# Side-chain swaps in a minibinder against 3-isopropylmalate dehydratase

Target sequence: MRPMYAVAILFLLAGCSSVPAEKTRAIPAERLLGYQQPVSGGGRLEVHRDYGYLGGGCYVAFLIDRQVAARIGVGEEASFQVPAGEHVVGIGIDTQDDTLCGKGLLNRELRTRIAADGNARFRIVSEASSGFDIRAE

Starting binder, 86 residues: EIEFEFNGPLSPQLAVALLAELIEKGEDLKEIKKLIKLFMKHFNKVEKRFLDNVEGDEEKAKKVRAYYKAHKEALKMFEKYVDENQ

In silico complex, binder last:
Amino acid sequence: MRPMYAVAILFLLAGCSSVPAEKTRAIPAERLLGYQQPVSGGGRLEVHRDYGYLGGGCYVAFLIDRQVAARIGVGEEASFQVPAGEHVVGIGIDTQDDTLCGKGLLNRELRTRIAADGNARFRIVSEASSGFDIRAE
Amino acid sequence: EIEFEFNGPLSPQLAVALLAELIEKGEDLKEIKKLIKLFMKHFNKVEKRFLDNVEGDEEKAKKVRAYYKAHKEALKMFEKYVDENQ
Repeated sequence: MRPMYAVAILFLLAGCSSVPAEKTRAIPAERLLGYQQPVSGGGRLEVHRDYGYLGGGCYVAFLIDRQVAARIGVGEEASFQVPAGEHVVGIGIDTQDDTLCGKGLLNRELRTRIAADGNARFRIVSEASSGFDIRAE
Repeated sequence: EIEFEFNGPLSPQLAVALLAELIEKGEDLKEIKKLIKLFMKHFNKVEKRFLDNVEGDEEKAKKVRAYYKAHKEALKMFEKYVDENQ
């Protein structure tokens, strides 16, 4: 079979959607890398990652203020404690991984403001045409 | 000015498409075979991790296994092509 037939068959599978997990799992403690300590007068950042096949066996780095806060897998969630004020949340390649998961290009960011005793929620999605993104909810 | 629109870790679909492109462009078959072996190891490892993450949901597990089976079969077809043309 010619290589192009294999690619064509696999393109029929490419339409898999990124969907919220109906039942999320907590990120295990060994993959929570920061922002877990109480912050006086602070608030919370919450993140969850959709279920999807694109990169589904790979963790994605979740960053707060450009520091890796967690390595998040499909259908996982966690919360983080931050000072009140402006923050940058983002996603990147899981560079701690020794597989091809640790290679690739991913740098998506968005700004958010957290009130004292407030919270903000974020969703990590994976789209067939453009890849991974992070969205506020 | 050419922008890469896909952002993320290397997906099985992208890996297979890359191999097909390299073959069509006549790239070094020895290097292509190295990539096929690397991608096969990667697919097996990440499939296992993905299955661990959906443990307890057999419907999702079946779809994950089918997805990876299809992409691994594509790698086997590429390997056969490379072996026959060396």

The site includes a hydrophobic target helix running from Pro3 to Ala14, a glycine-rich loop from Tyr51 to Tyr59, and a segment from Asp97 to Leu106 with acidic residues beside exposed Leu100. The binder meets these with an N-terminal loop and three helices.

All structures and binding outcomes here are computed, not measured. Each variant is compared with the parent, the best design up to that point.

## Variant 1

S11K + E24Q comes out behind in the prediction. In the binder's N-terminal loop, Lys11 rests against target Leu54, which serine only grazed. On helix 1, however, Gln24 largely gives up glutamate's contact with target Met4, and binder Leu38 leaves target Leu100. These losses may outweigh the gain, and the starting design remains the parent.

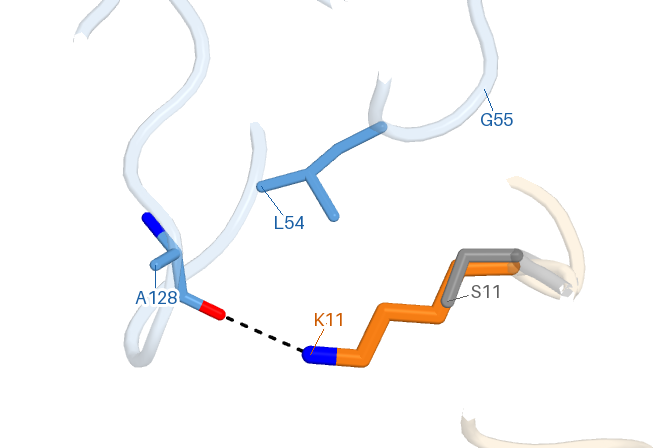
S11K near target Leu54 and Gly55, with the old side chain gray, the new one orange and target residues blue. The close-ups each come from a single predicted structure, whose polar contacts are dashed; the description keeps to bonds found in a majority of the models.

## Variant 2

F50E + D57E + K60I is predicted to strengthen binding and becomes the parent. On helix 2, Glu50 gives up phenylalanine's contacts with target Tyr51, Tyr53 and Val74, but stays against Gly56 and Gly57 and hydrogen-bonds to the Gly57 backbone. Glycines leave the backbone accessible, which plausibly suits a carboxylate.

The longer Glu57 in the binder's following loop reaches target Tyr51, and Ile60 on helix 3 keeps lysine's contact with that ring. Any of these swaps could contribute.

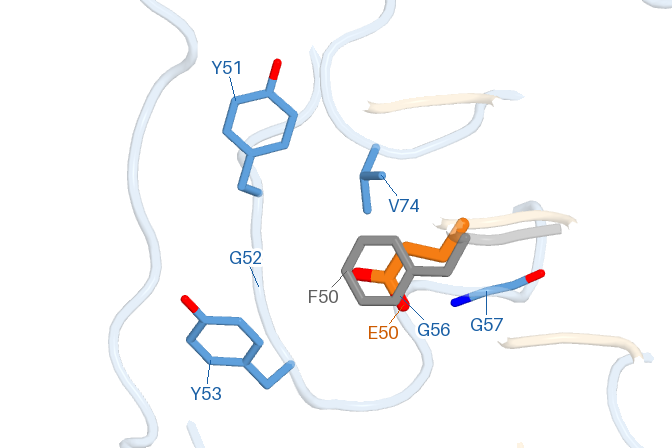
F50E among target Tyr51, Tyr53, Gly56, Gly57 and Val74.

## Variant 3

With E5R + P9N + L10V, all in the N-terminal loop, predicted binding is reduced, so the parent stays. Asn9 keeps target Cys58 and Cys101 but loses Ile93 and Phe132, hydrophobic neighbors that probably suit proline better. The shorter Val10 retains a backbone hydrogen bond to target Lys103 but no longer reaches Leu100. Position 5 goes from marginal contact to none that persists.

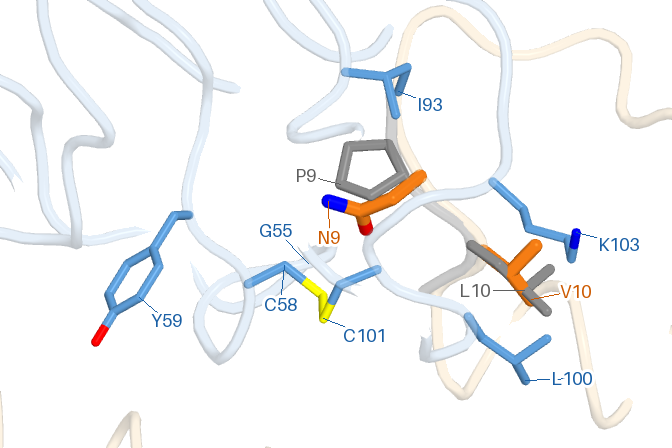
P9N and L10V near target Cys58, Ile93, Leu100, Cys101 and Lys103.

## Variant 4

F4H + H42Y leaves predicted binding essentially unchanged and is not kept. Neither residue at loop position 4 engages the target steadily. On helix 2, Tyr42 preserves histidine's contacts with target Leu100 and Cys101 and adds Thr99, suggesting that either ring fits.

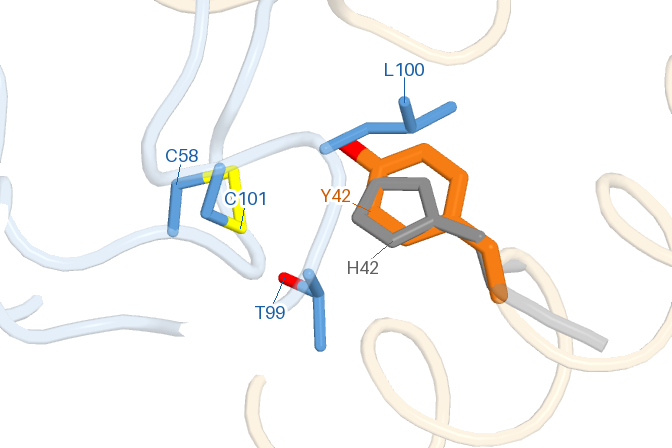
H42Y beside target Thr99, Leu100 and Cys101.

## Variant 5

L10W + A70Y + M77I is predicted to weaken binding and is set aside. Trp10 still touches target Leu100 but lies against Lys103 without the backbone hydrogen bond. On helix 3, Tyr70 reaches target Leu10, Leu13 and Ala14, while Ile77 loses methionine's contacts with Met1 and Ala6. Binder Val16 and His71 also leave target Leu10, so the added bulk may displace existing packing.

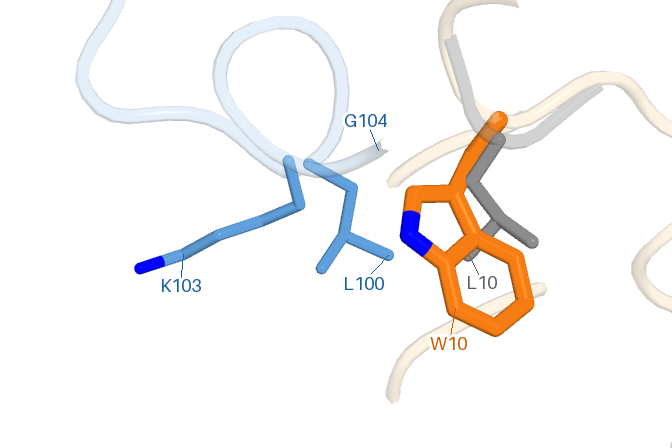
L10W beside target Leu100, Lys103 and Gly104.

## Variant 6

H42M + Y67I + A70Y falls behind in the prediction, and the parent stands. Met42 keeps target Leu100 but loses Cys101. On helix 3, Ile67 keeps target Tyr53 but loses Ala14, and Tyr70 this time finds no lasting partner. Replacing the rings at 42 and 67 may leave gaps in the interface.

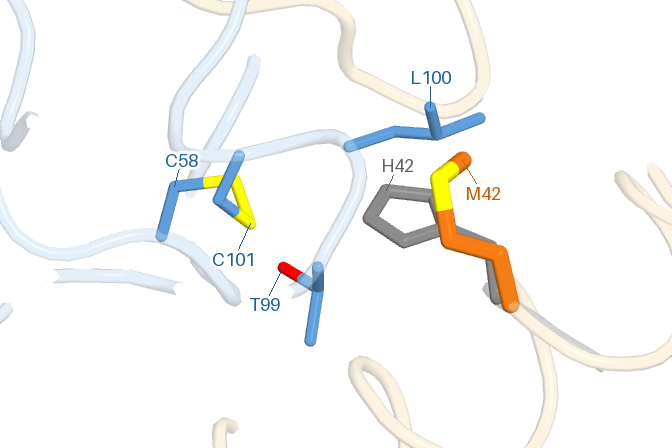
H42M near target Cys58, Thr99, Leu100 and Cys101.

## Variant 7

Predicted binding is improved by N53L + A70V, which becomes the parent. On helix 2, Leu53 trades asparagine's hydrogen bonds to target Glu76 and the Val74 backbone for packing against Gly73, Val74 and Glu76. Val70 settles against target Leu10, which alanine only brushed. Modest hydrophobic side chains seem to fit both spots, although their effects cannot be separated.

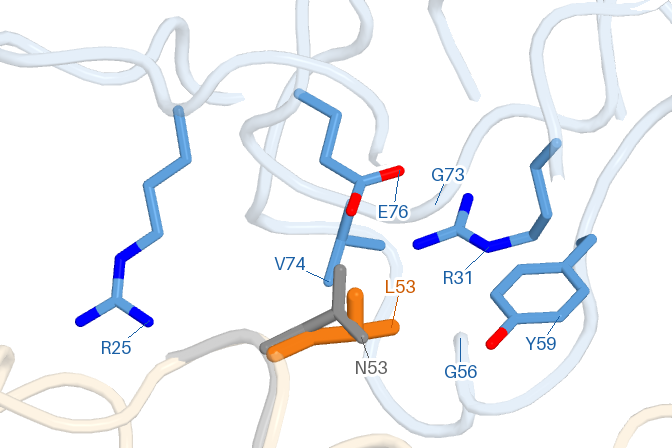
N53L near target Arg25, Gly73, Val74 and Glu76.

## Variant 8

Q13W + E57Y + V64W comes out far behind in the prediction and is dropped. Trp13 on helix 1 keeps target Phe11 and adds Leu54. Tyr57 moves from target Tyr51 to Lys23, and Trp64 on helix 3 meets target Gly52, Tyr53 and Gly56. The contacts do not explain so large a setback, though crowding is possible.

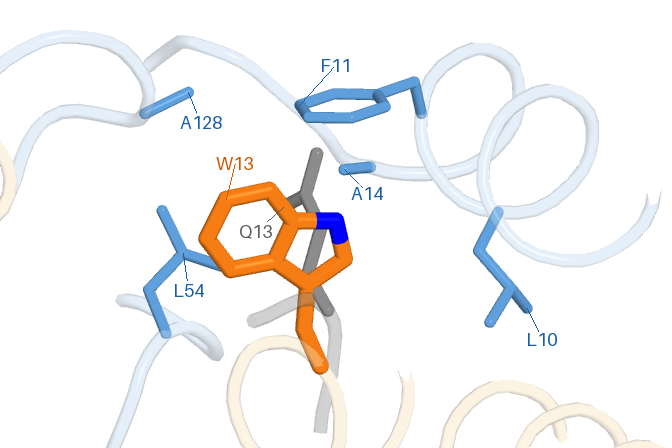
Q13W near target Leu10, Phe11, Ala14 and Leu54.

## Variant 9

F6L + H42M + V54L reduces predicted binding, leaving the parent in place. Loop residue Leu6 exchanges phenylalanine's contacts with target Tyr53, Ser130, Gly131 and Phe132 for Leu105. Met42 again loses target Cys101, while Leu54 on helix 2 touches target Tyr51 as valine did. The missing rings are plausible causes.

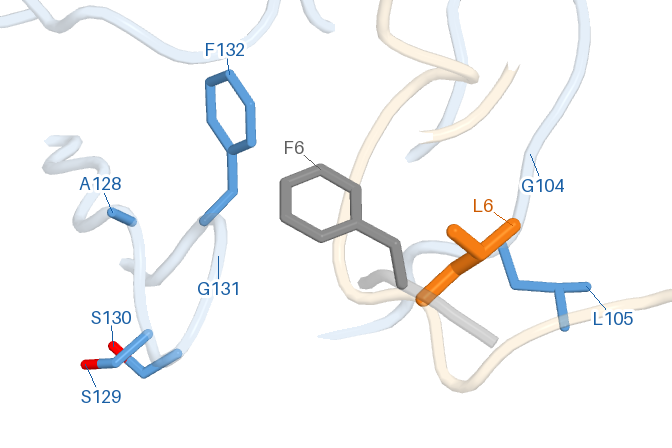
F6L near target Leu105, Ser130, Gly131 and Phe132.

## Variant 10

L18F + E50M + Y81W is about level with the parent in the prediction and is not adopted. Met50 loses glutamate's hydrogen bonds to the target's glycine loop but stays against Gly56 and Gly57 and reaches Val74. Trp81 on helix 3 gains target Pro3, while position 18 on helix 1 stays off the interface. New packing may offset the lost bonds.

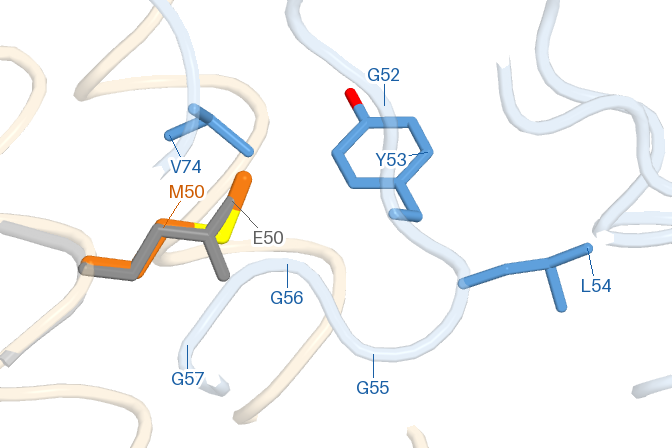
E50M beside target Gly55, Gly56, Gly57 and Val74.

## Variant 11

N7D + L18F + Y81W comes out ahead in the prediction and is the new parent. Trp81 again reaches target Pro3, and Phe18 has no steady contact. Asp7 loses asparagine's backbone hydrogen bond to target Phe132 and only skims Leu105 and Arg108. Nearby, binder Phe6 gains a backbone hydrogen bond to target Leu105, and Phe4 meets Lys103.

Variant 10 shares L18F + Y81W and a similar loop shift. The difference may therefore come from keeping Glu50, from Asp7's charge near target Arg108, or from both.

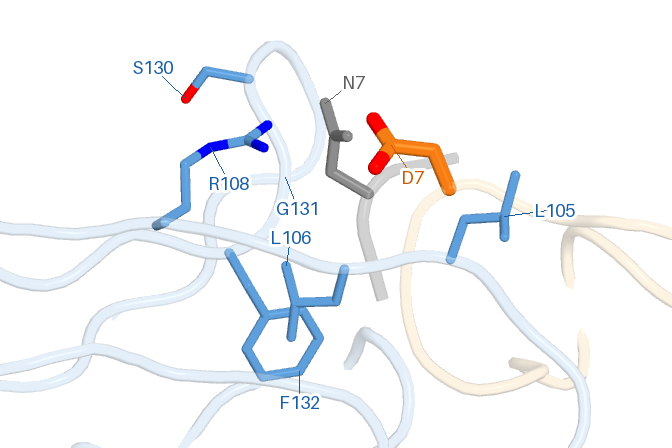
N7D near target Leu105, Arg108 and Phe132.

## Variant 12

F6L + F78K + E84A is predicted to bind more weakly, and the parent is retained. Leu6 preserves the backbone hydrogen bond to target Leu105, and position 84 remains out of contact. On helix 3, Lys78 loses phenylalanine's contact with target Pro3, as does neighboring Trp81. A charge probably suits this hydrophobic patch poorly.

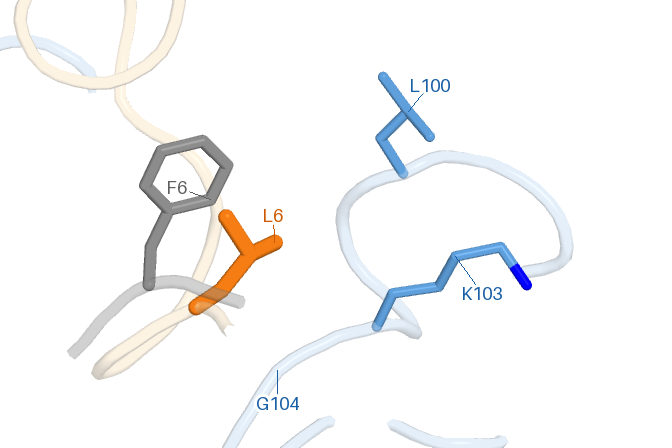
F6L near target Leu100, Lys103 and Gly104.

## Variant 13

Predicted binding drops sharply with F6E + E50D + M77R, which is discarded. Glu6 loses the backbone hydrogen bond to target Leu105, and Arg77 scarcely reaches target Ala6, where methionine sat. Asp50 keeps glutamate's contacts with target Gly56 and Gly57. That points, tentatively, to the new charges at 6 and 77.

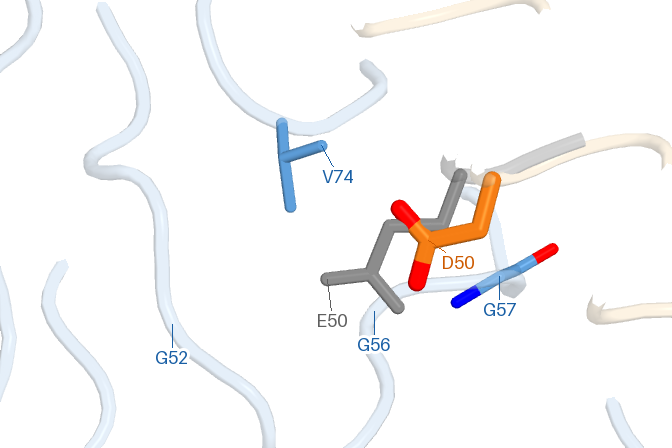
E50D beside target Gly56, Gly57 and Val74.

## Variant 14

F4V + L10I + E24N trails in the prediction and is not carried forward. Val4 loses target Lys103, Asn24 hardly reaches target Met4, and Ile10 keeps target Leu100. Binder Lys45 also loses its salt bridge to target Asp98. The shorter side chains at 4 and 24 may lack the necessary reach.

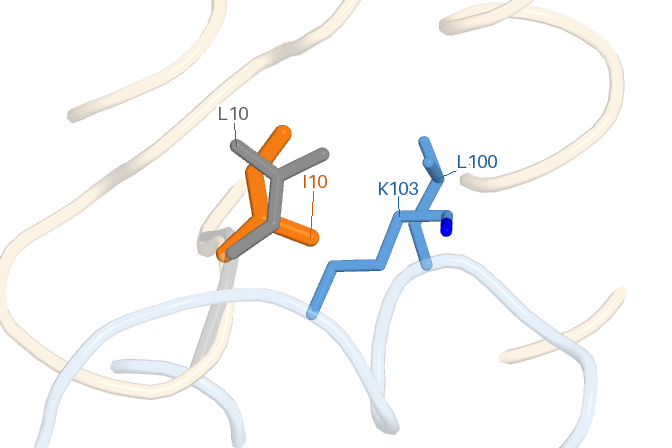
L10I beside target Leu100 and Lys103.

## Variant 15

R49Y + E50A + K80L is predicted to weaken binding greatly, so the parent holds. On helix 2, Arg49 forms a salt bridge with target Asp97, hydrogen-bonds to the Gly57 backbone and lies against Tyr59. Tyrosine merely touches Gly57. Ala50 also loses its bond to target Gly57, and position 80 has no steady contact either way. Dismantling this polar network is the likely cost.

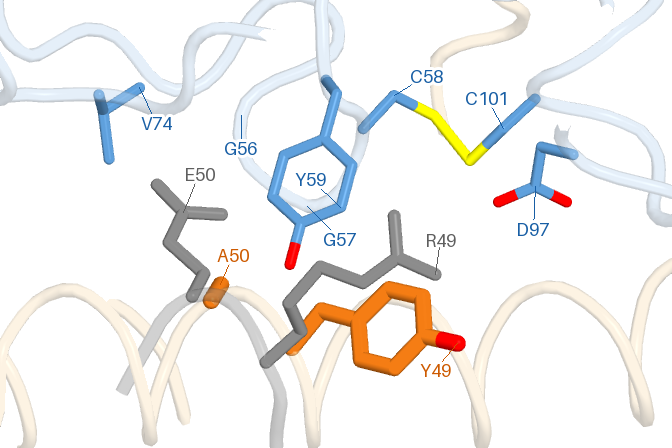
R49Y and E50A near target Gly56, Gly57, Tyr59 and Asp97.

## Variant 16

G8L + R49N + L53K lands far behind in the prediction and is not kept. Asn49 lacks arginine's reach and charge, losing target Asp97, Tyr59 and the Gly57 hydrogen bond. Leu8 loses glycine's backbone bond to target Leu105, perhaps because the loop has no room for a side chain there. Lys53 keeps target Gly73 and Val74 and gains Tyr59 and a backbone bond to Arg25, but leaves Glu76.

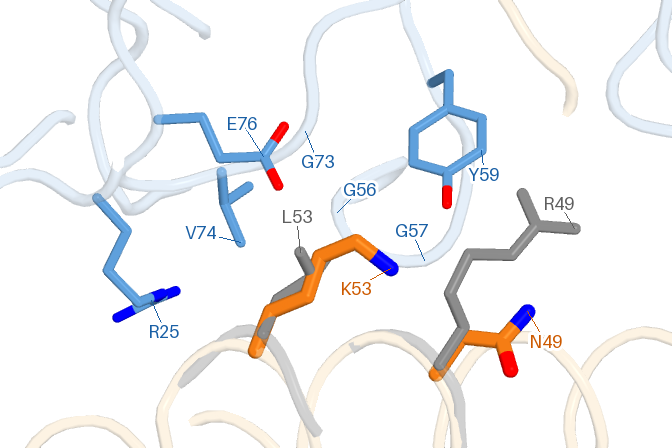
L53K and R49N near target Arg25, Gly57, Tyr59, Val74 and Glu76.

## What the target wants from a binder

Variant 11 is the best design overall, combining N7D + L18F + F50E + N53L + D57E + K60I + A70V + Y81W. It comes out far ahead of the start in the prediction, with a confidently modelled interface.

Final binder: EIEFEFDGPLSPQLAVAFLAELIEKGEDLKEIKKLIKLFMKHFNKVEKRELDLVEGEEEIAKKVRAYYKVHKEALKMFEKWVDENQ

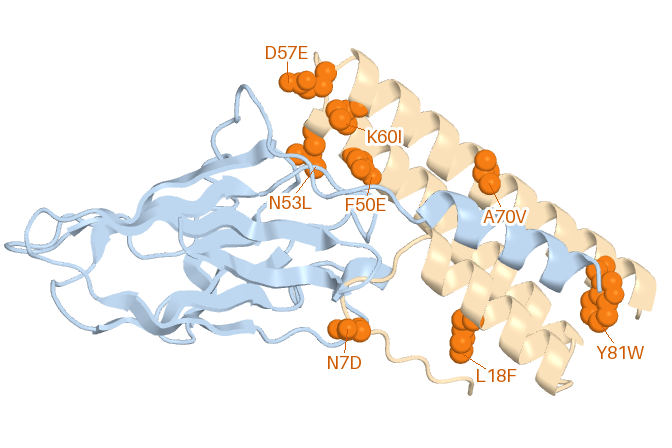
The final complex, with the target pale blue, the binder pale orange and side chains that differ from the start shown as orange spheres.

Because every variant combines swaps, preferences at individual positions are inferences. On helix 2, the predictions favor Arg49 bridging target Asp97 and Gly57, with Lys45 near target Asp98. Glu50 suits the target's glycine backbone, though methionine appears tolerated. Position 53 favors leucine against target Val74, and position 42 a histidine or tyrosine ring against target Leu100 and Cys101.

In the binder's N-terminal loop, the predictions favor Phe6 and Gly8 pairing with the target Leu105 backbone, Pro9 against target Ile93 and Phe132, and Leu10 against target Leu100. Along the target's hydrophobic helix, they favor compact Val70 and the larger nonpolar Met77, Phe78 and Trp81, with Glu24 reaching target Met4.

The predictions argue against replacing binder Arg49 or Gly8, putting charges at 6, 77 or 78, and adding several large aromatics at once. Extra contacts alone do not reliably improve predicted binding.